Target, a bacterial holo-[acyl-carrier-protein] synthase: MLDIEIKGTGIDIIEVSRVNRLIDKYGDDFISKVFTENEWRYCSSKSNPSIHLSLRIAAKEAVAKALGWQKHSIPWKDIEYNVDDEVPKVILNGRLKALAVERGIHKIIVSGTHSKEYAVCNAIAVSK

Starting binder, a nanobody (VHH): QVKLQQSGGGLVQPGGSLRLSCAASESFENVKLLGWYRQAPGNQRELVATISKDNIKLYADSVKGRFTISRDNAKNTVYLQMNNLEPGDTAVYYCNLFKSVRGDSTVDYWGQGTQVTVSS

Predicted complex (target, then binder):
């Protein structure tokens, strides 16, 4: 029998049109600052990349909240939302990985969805 | 099936420059991403640079500021300008054409590979 402790939760919703405006205004600078190479390749394969990019932002926000990140800026590329199979998975690096280790967090469970206008993701940080 | 023909590799000293070219047998009109990848012996193939249909470019951190991806749609050709080359850039470089097919499914086409060697 496993002892499982929820260490934090987070949820975030992102308006797709705001992401479109960021892409229109900042282009390469926005994409390279926020998304990993794997995220960009996956999202750009979709008929409406902005929806899927918005989902990644929602996921990064939700994960940061679940980890208890208190600073103004999220190290965006420290969080990678991956959908290589039917279950989305989060990969942590850098400062967000260090925070997870410090707080005894060994797994982050995420679930995300979207419409034409919004992307939403929740995150649950667990001890094991 | 799309054919990709690469050219422009070779041997260069540290600090030197090379330009890689990749010509496609079909139009870039429906291509989602064009890209350059590289693989050193014993390593996984890694992304170097991509350019989207809307000219949004993304570079690996290791090459940012030194490499520039570009394309010429009239010639169906994608380029990689590599400046200030380092021994760590030694690899086989592959161009990649990533296009959508029916139902948001995608397919990758790969060039034959071009060796780039930076002598240490």

The site is mostly helical. Target W40 and R41 lie at its centre, with I23, D28, I31 and S32 on one side and S44, S45 and the loop residues K46 and S47 on the other. Numbering is sequential along each chain, with no antibody scheme.

All structures and outcomes here are computed predictions, not laboratory measurements. Each variant is compared with the reference, the best design so far.

## Variant 1: I56V

Binder I56, in CDR2, packs against target I31 and W40. After I56V, the binder shows a predicted gain in affinity, and this becomes the reference. V56 touches target I23 and W40, while binder L58 picks up I31, and binder Y37 and the Y59 backbone form new hydrogen bonds. The shorter side chain may let CDR2 settle more snugly.

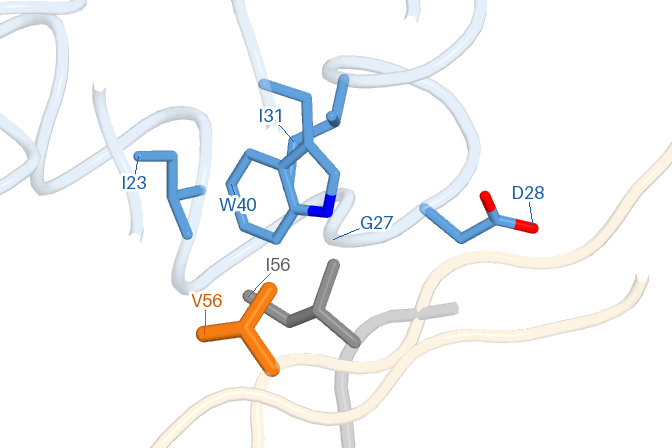
I56V near target I23, I31 and W40, with the old side chain gray, the new one orange and target residues blue. In every panel, a dashed line is a polar contact in that particular model; some don't hold up in repeat predictions, and the text doesn't count them.

## Variant 2: D104N

Binder D104, in CDR3, forms a salt bridge with target K46. D104N does not appreciably alter predicted affinity, so the reference stays. The amide hydrogen-bonds to target Y42 instead, suggesting that the salt bridge is replaceable.

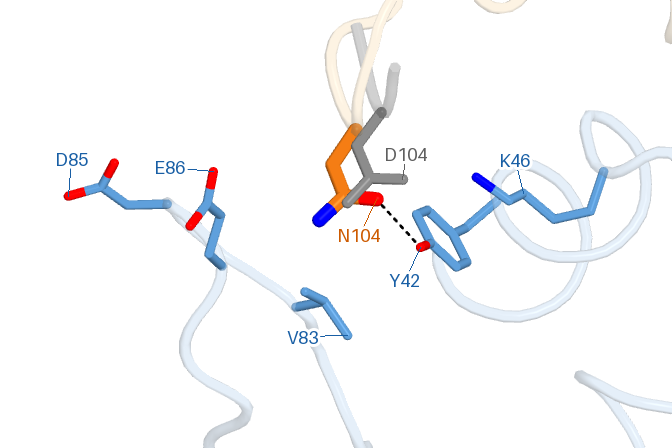
D104N near target Y42 and K46.

## Variant 3: L58I

Binder L58, in CDR2, rests on target I31, S32 and W40. L58I is predicted to reduce affinity and is dropped. I58 trades S32 for D28, and binder L33, L47 and D104 each lose a contact. Branching closer to the backbone may shift how the binder sits.

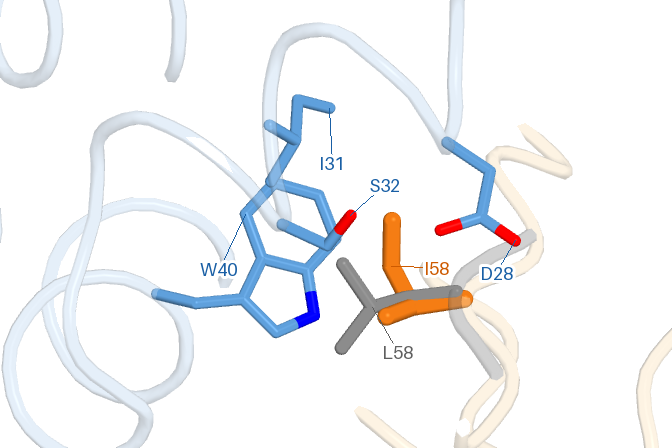
L58I near target D28, I31, S32 and W40.

## Variant 4: S52T

Binder S52, in CDR2, only grazes target W40. The predicted effect of S52T is neutral, and serine stays. Threonine packs against W40 and CDR3 gains hydrogen bonds, but binder L33 loses W40 and binder K64 loses target S32, so gains and losses may cancel.

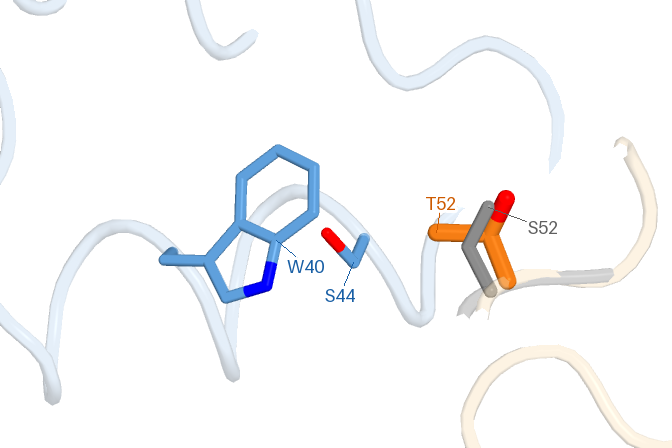
S52T near target W40 and S44.

## Variant 5: D104K

This change reverses the charge that pairs with target K46. In the model, D104K leaves binding about as it was, and is not kept. The lysine merely brushes target E86, further suggesting that binder position 104 need not be negative.

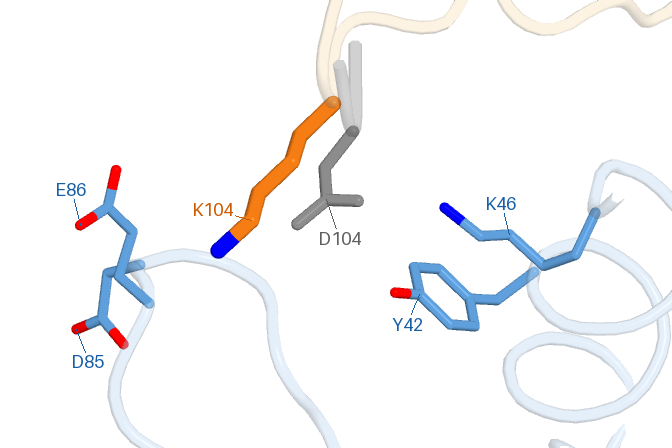
D104K near target K46 and E86.

## Variant 6: D108Y

Binder D108, in CDR3, forms a salt bridge with target R41. After D108Y, the binder shows a large predicted loss in affinity, and the change is discarded. No reliable pose emerges. Tyrosine removes the countercharge and adds bulk, either of which could disturb the contacts around R41.

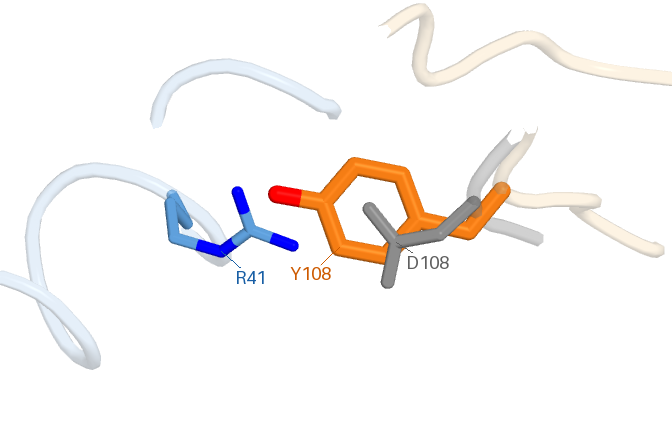
D108Y, overlaid on the reference pose, beside target R41.

## Variant 7: K32R and S52N

Binder K32, in CDR1, lies against target S45, and binder S52 grazes target W40. Together, K32R and S52N increase predicted affinity, and both enter the reference. R32 hydrogen-bonds to the S45 backbone and also reaches target S47, while N52 packs against W40. Either fuller contact could explain the gain.

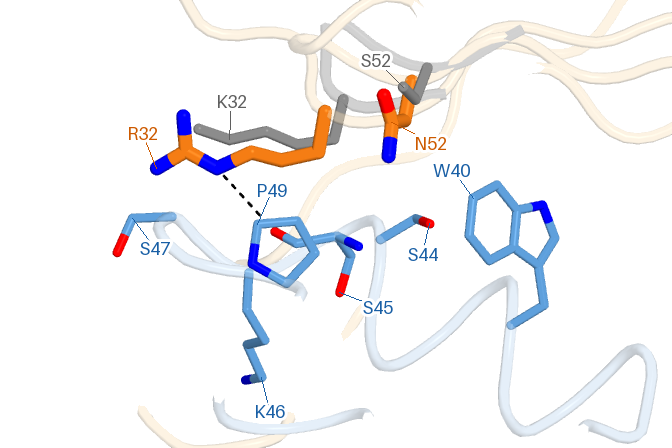
K32R and S52N near target W40, S45 and S47.

## Variant 8: K57N and N96W

Binder K57, in CDR2, has little contact with target D28, while binder N96, in CDR3, hydrogen-bonds to target R41. The pair is predicted to reduce affinity sharply and is dropped. The model cannot place the binder with confidence. Tryptophan may crowd R41, but the two changes cannot be separated.

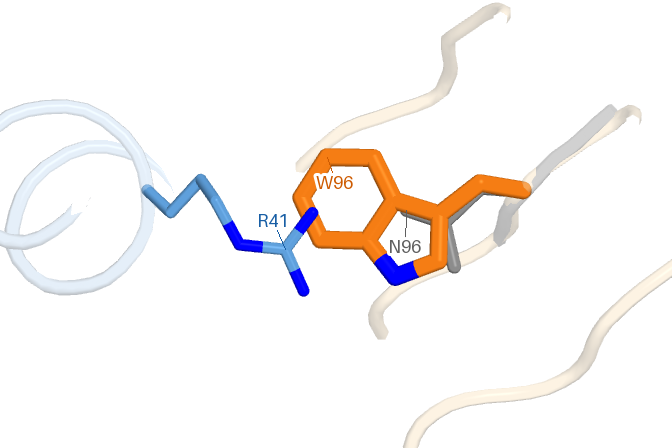
N96W, overlaid on the reference pose, beside target R41.

## Variant 9: R32E and N52W

Binder R32 holds target S45 and S47, and binder N52 touches target W40. The predicted effect of R32E with N52W is a large reduction, so neither is kept. There is no dependable pose. Glutamate cannot donate arginine's hydrogen bond, and a rigid indole may fit poorly beside W40, though either could be responsible.

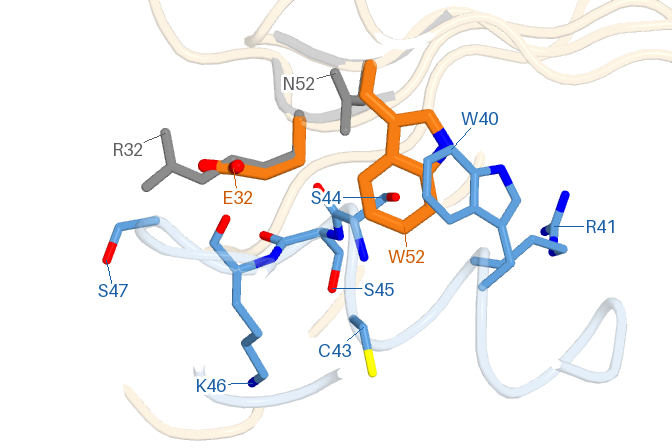
R32E and N52W, overlaid on the reference pose, near target W40, S45 and S47.

## Variant 10: V56I and G103L

Binder V56 packs against target I23 and W40, while binder G103, in CDR3, has no lasting target contact. The two changes greatly weaken modelled binding and are discarded. I56 keeps the same partners and L103 finds none, so contacts do not explain the loss. Undoing the earlier valine change or restricting a flexible glycine could each contribute.

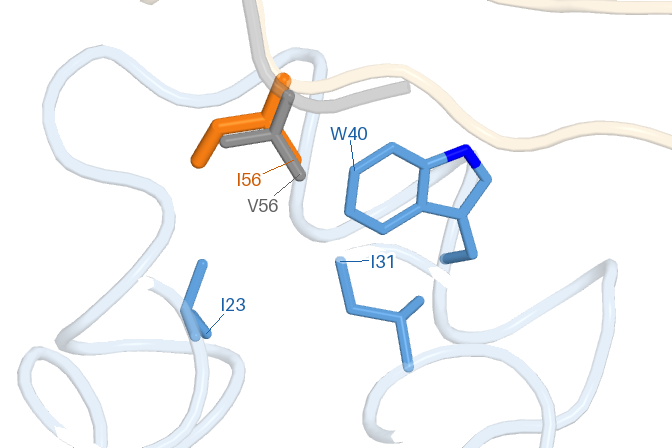
V56I near target I23, I31 and W40.

## Variant 11: F98M

Binder F98, in CDR3, lies against target R41 and S45. After F98M, the binder shows a large predicted gain in affinity, making this the reference. M98 keeps both partners, while binder Y59 adds packing against target D28 and binder D104 hydrogen-bonds to the target S47 backbone. A flexible chain probably fits here more easily than a ring.

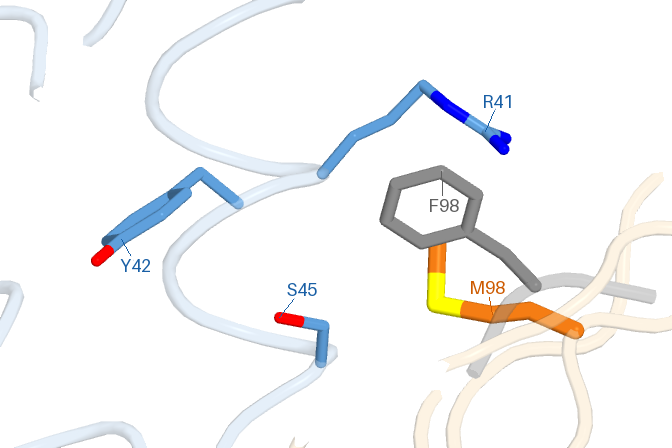
F98M near target R41 and S45.

## Variant 12: T50I

Binder T50, in CDR2, hydrogen-bonds to target W40. T50I greatly decreases predicted affinity and is dropped. The binding pose becomes uncertain. Isoleucine keeps threonine's branching but is larger and has no hydroxyl, suggesting a need for a small polar group.

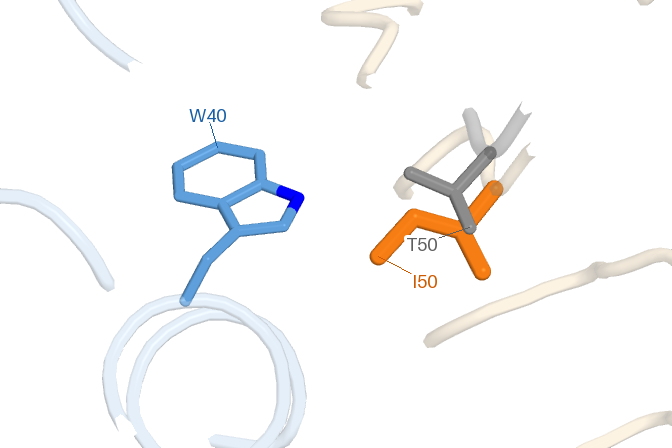
T50I beside target W40.

## Variant 13: T50F

Here a ring replaces the same hydrogen-bonding partner of target W40. T50F is predicted to reduce affinity greatly, so threonine stays. F50 packs against target W40 and R41, but this apparently cannot offset the lost hydrogen bond or the added bulk.

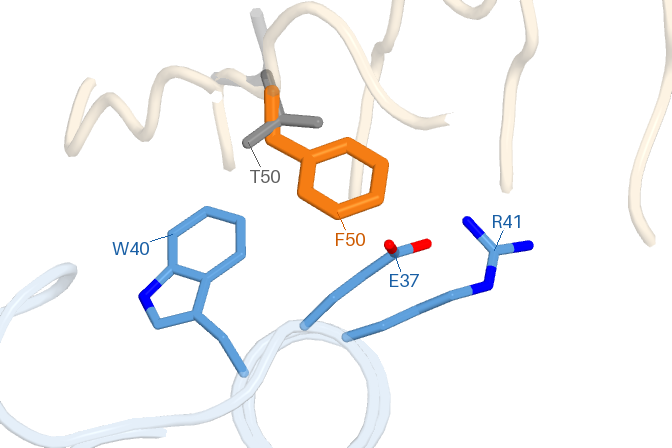
T50F near target E37, W40 and R41.

## Variant 14: L33P

Binder L33, in CDR1, spans target W40, R41 and S44. The predicted effect of L33P is a large reduction, and it is discarded. P33 touches only target S44 and S45, and neighbouring binder R32 loses its hydrogen bond. Proline probably lacks the reach and may also distort the loop.

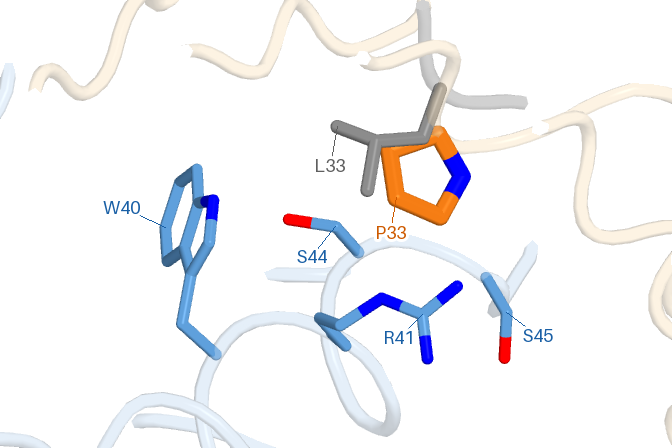
L33P near target W40, R41, S44 and S45.

## Variant 15: N52R

Binder N52 rests against target W40. N52R leaves modelled binding essentially unchanged, and the reference stays. R52 extends to target S44 and P49, but binder L33 loses W40 and R41, and binder K53 loses a hydrogen bond to target S47. A long side chain seems to fit, at its neighbours' expense.

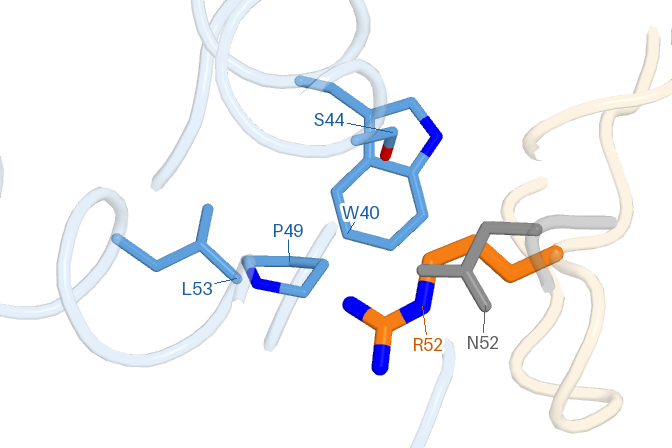
N52R near target W40, S44 and P49.

## Variant 16: D54M and L58P

In CDR2, binder D54 skims target P49, and binder L58 covers target I31, S32 and W40. After D54M and L58P, the binder shows a predicted loss in affinity, and both are dropped. M54 makes no stable contact, P58 loses S32, and binder Y59 lets go of target D28. Proline may disturb the local backbone, though its share of the loss is unknown.

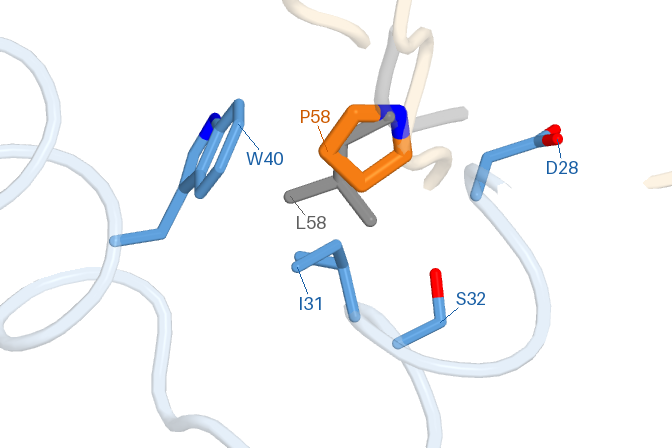
L58P near target D28, I31, S32 and W40.

## Variant 17: Y59R and D104N

Binder Y59, in CDR2, meets target D28 through packing and a backbone hydrogen bond. Binder D104 touches target K46 and hydrogen-bonds to the S47 backbone. Y59R with D104N does not noticeably alter predicted affinity, so neither is kept. R59 forms a salt bridge with D28 as binder K64 loses its own, perhaps an even exchange. N104 only brushes K46.

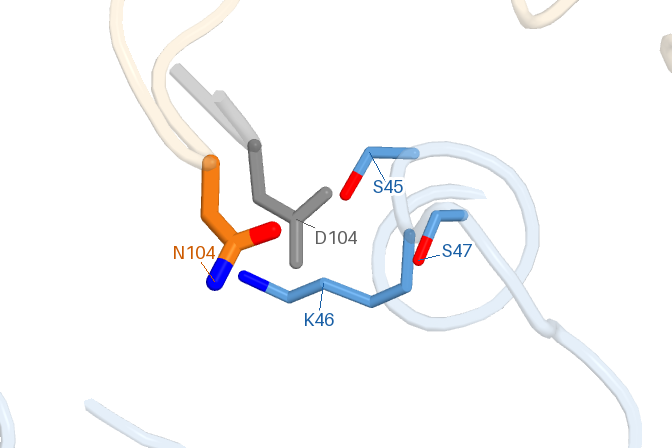
D104N near target S45, K46 and S47.

## Variant 18: D104L

This change puts a hydrophobic side chain where aspartate meets target K46 and S47. D104L is predicted to reduce affinity greatly and is dropped. L104 turns to target E86, while binder R32 loses S47 and binder T106 loses target S45. Since asparagine and lysine are tolerated, polarity probably matters more here than charge.

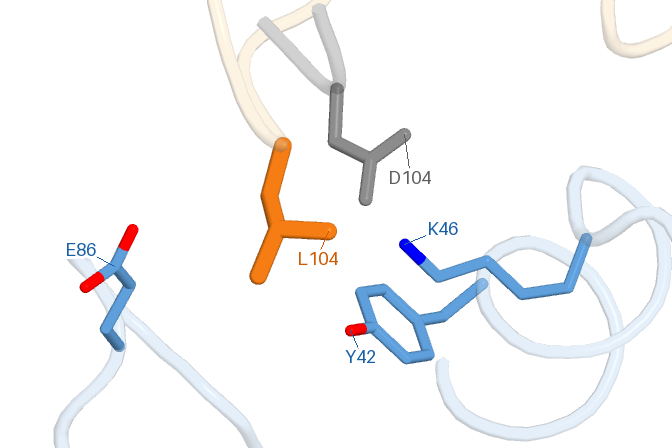
D104L near target Y42, K46 and E86, with the old binder overlaid on the new pose.

## The best design

Variant 11 is the best overall. It carries K32R, S52N, I56V and F98M, and is predicted to bind far better than the starting nanobody, with a confidently modelled interface.

Its sequence: QVKLQQSGGGLVQPGGSLRLSCAASESFENVRLLGWYRQAPGNQRELVATINKDNVKLYADSVKGRFTISRDNAKNTVYLQMNNLEPGDTAVYYCNLMKSVRGDSTVDYWGQGTQVTVSS

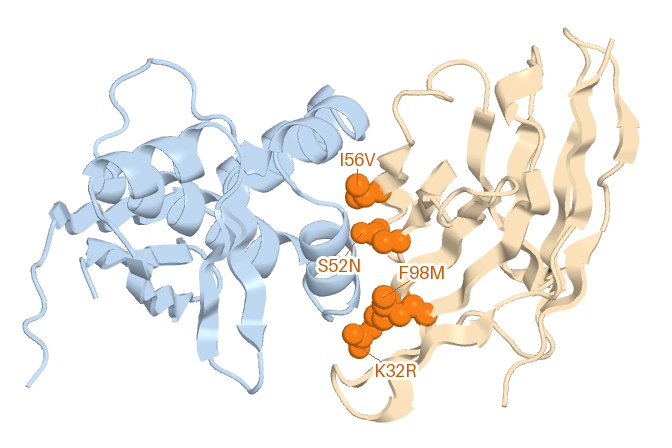
The final complex, with the target pale blue, the binder pale orange and side chains that differ from the start as orange spheres.

## What the target wants

Around target W40 and its neighbours, the predictions favor leucine at binder positions 33 and 58, compact valine at 56, and hydrogen-bonding threonine at 50. Binder position 52 is more permissive.

At target R41, they favor keeping the binder's polar partners Y37, N96 and D108, with methionine rather than phenylalanine alongside at 98. Toward target S45 to S47, they favor arginine at binder position 32, supported only together with N52, and a polar residue at 104. Binder Y59 and K64 hold the acidic edge at target D28 and D29.

The predictions argue against larger hydrophobic residues at binder positions 50 and 108, leucine at 104, proline at 33 and isoleucine at 58. Tryptophan at 52 or 96, glutamate at 32, leucine at 103 and proline at 58 are also suspect, though each appears only in a paired change.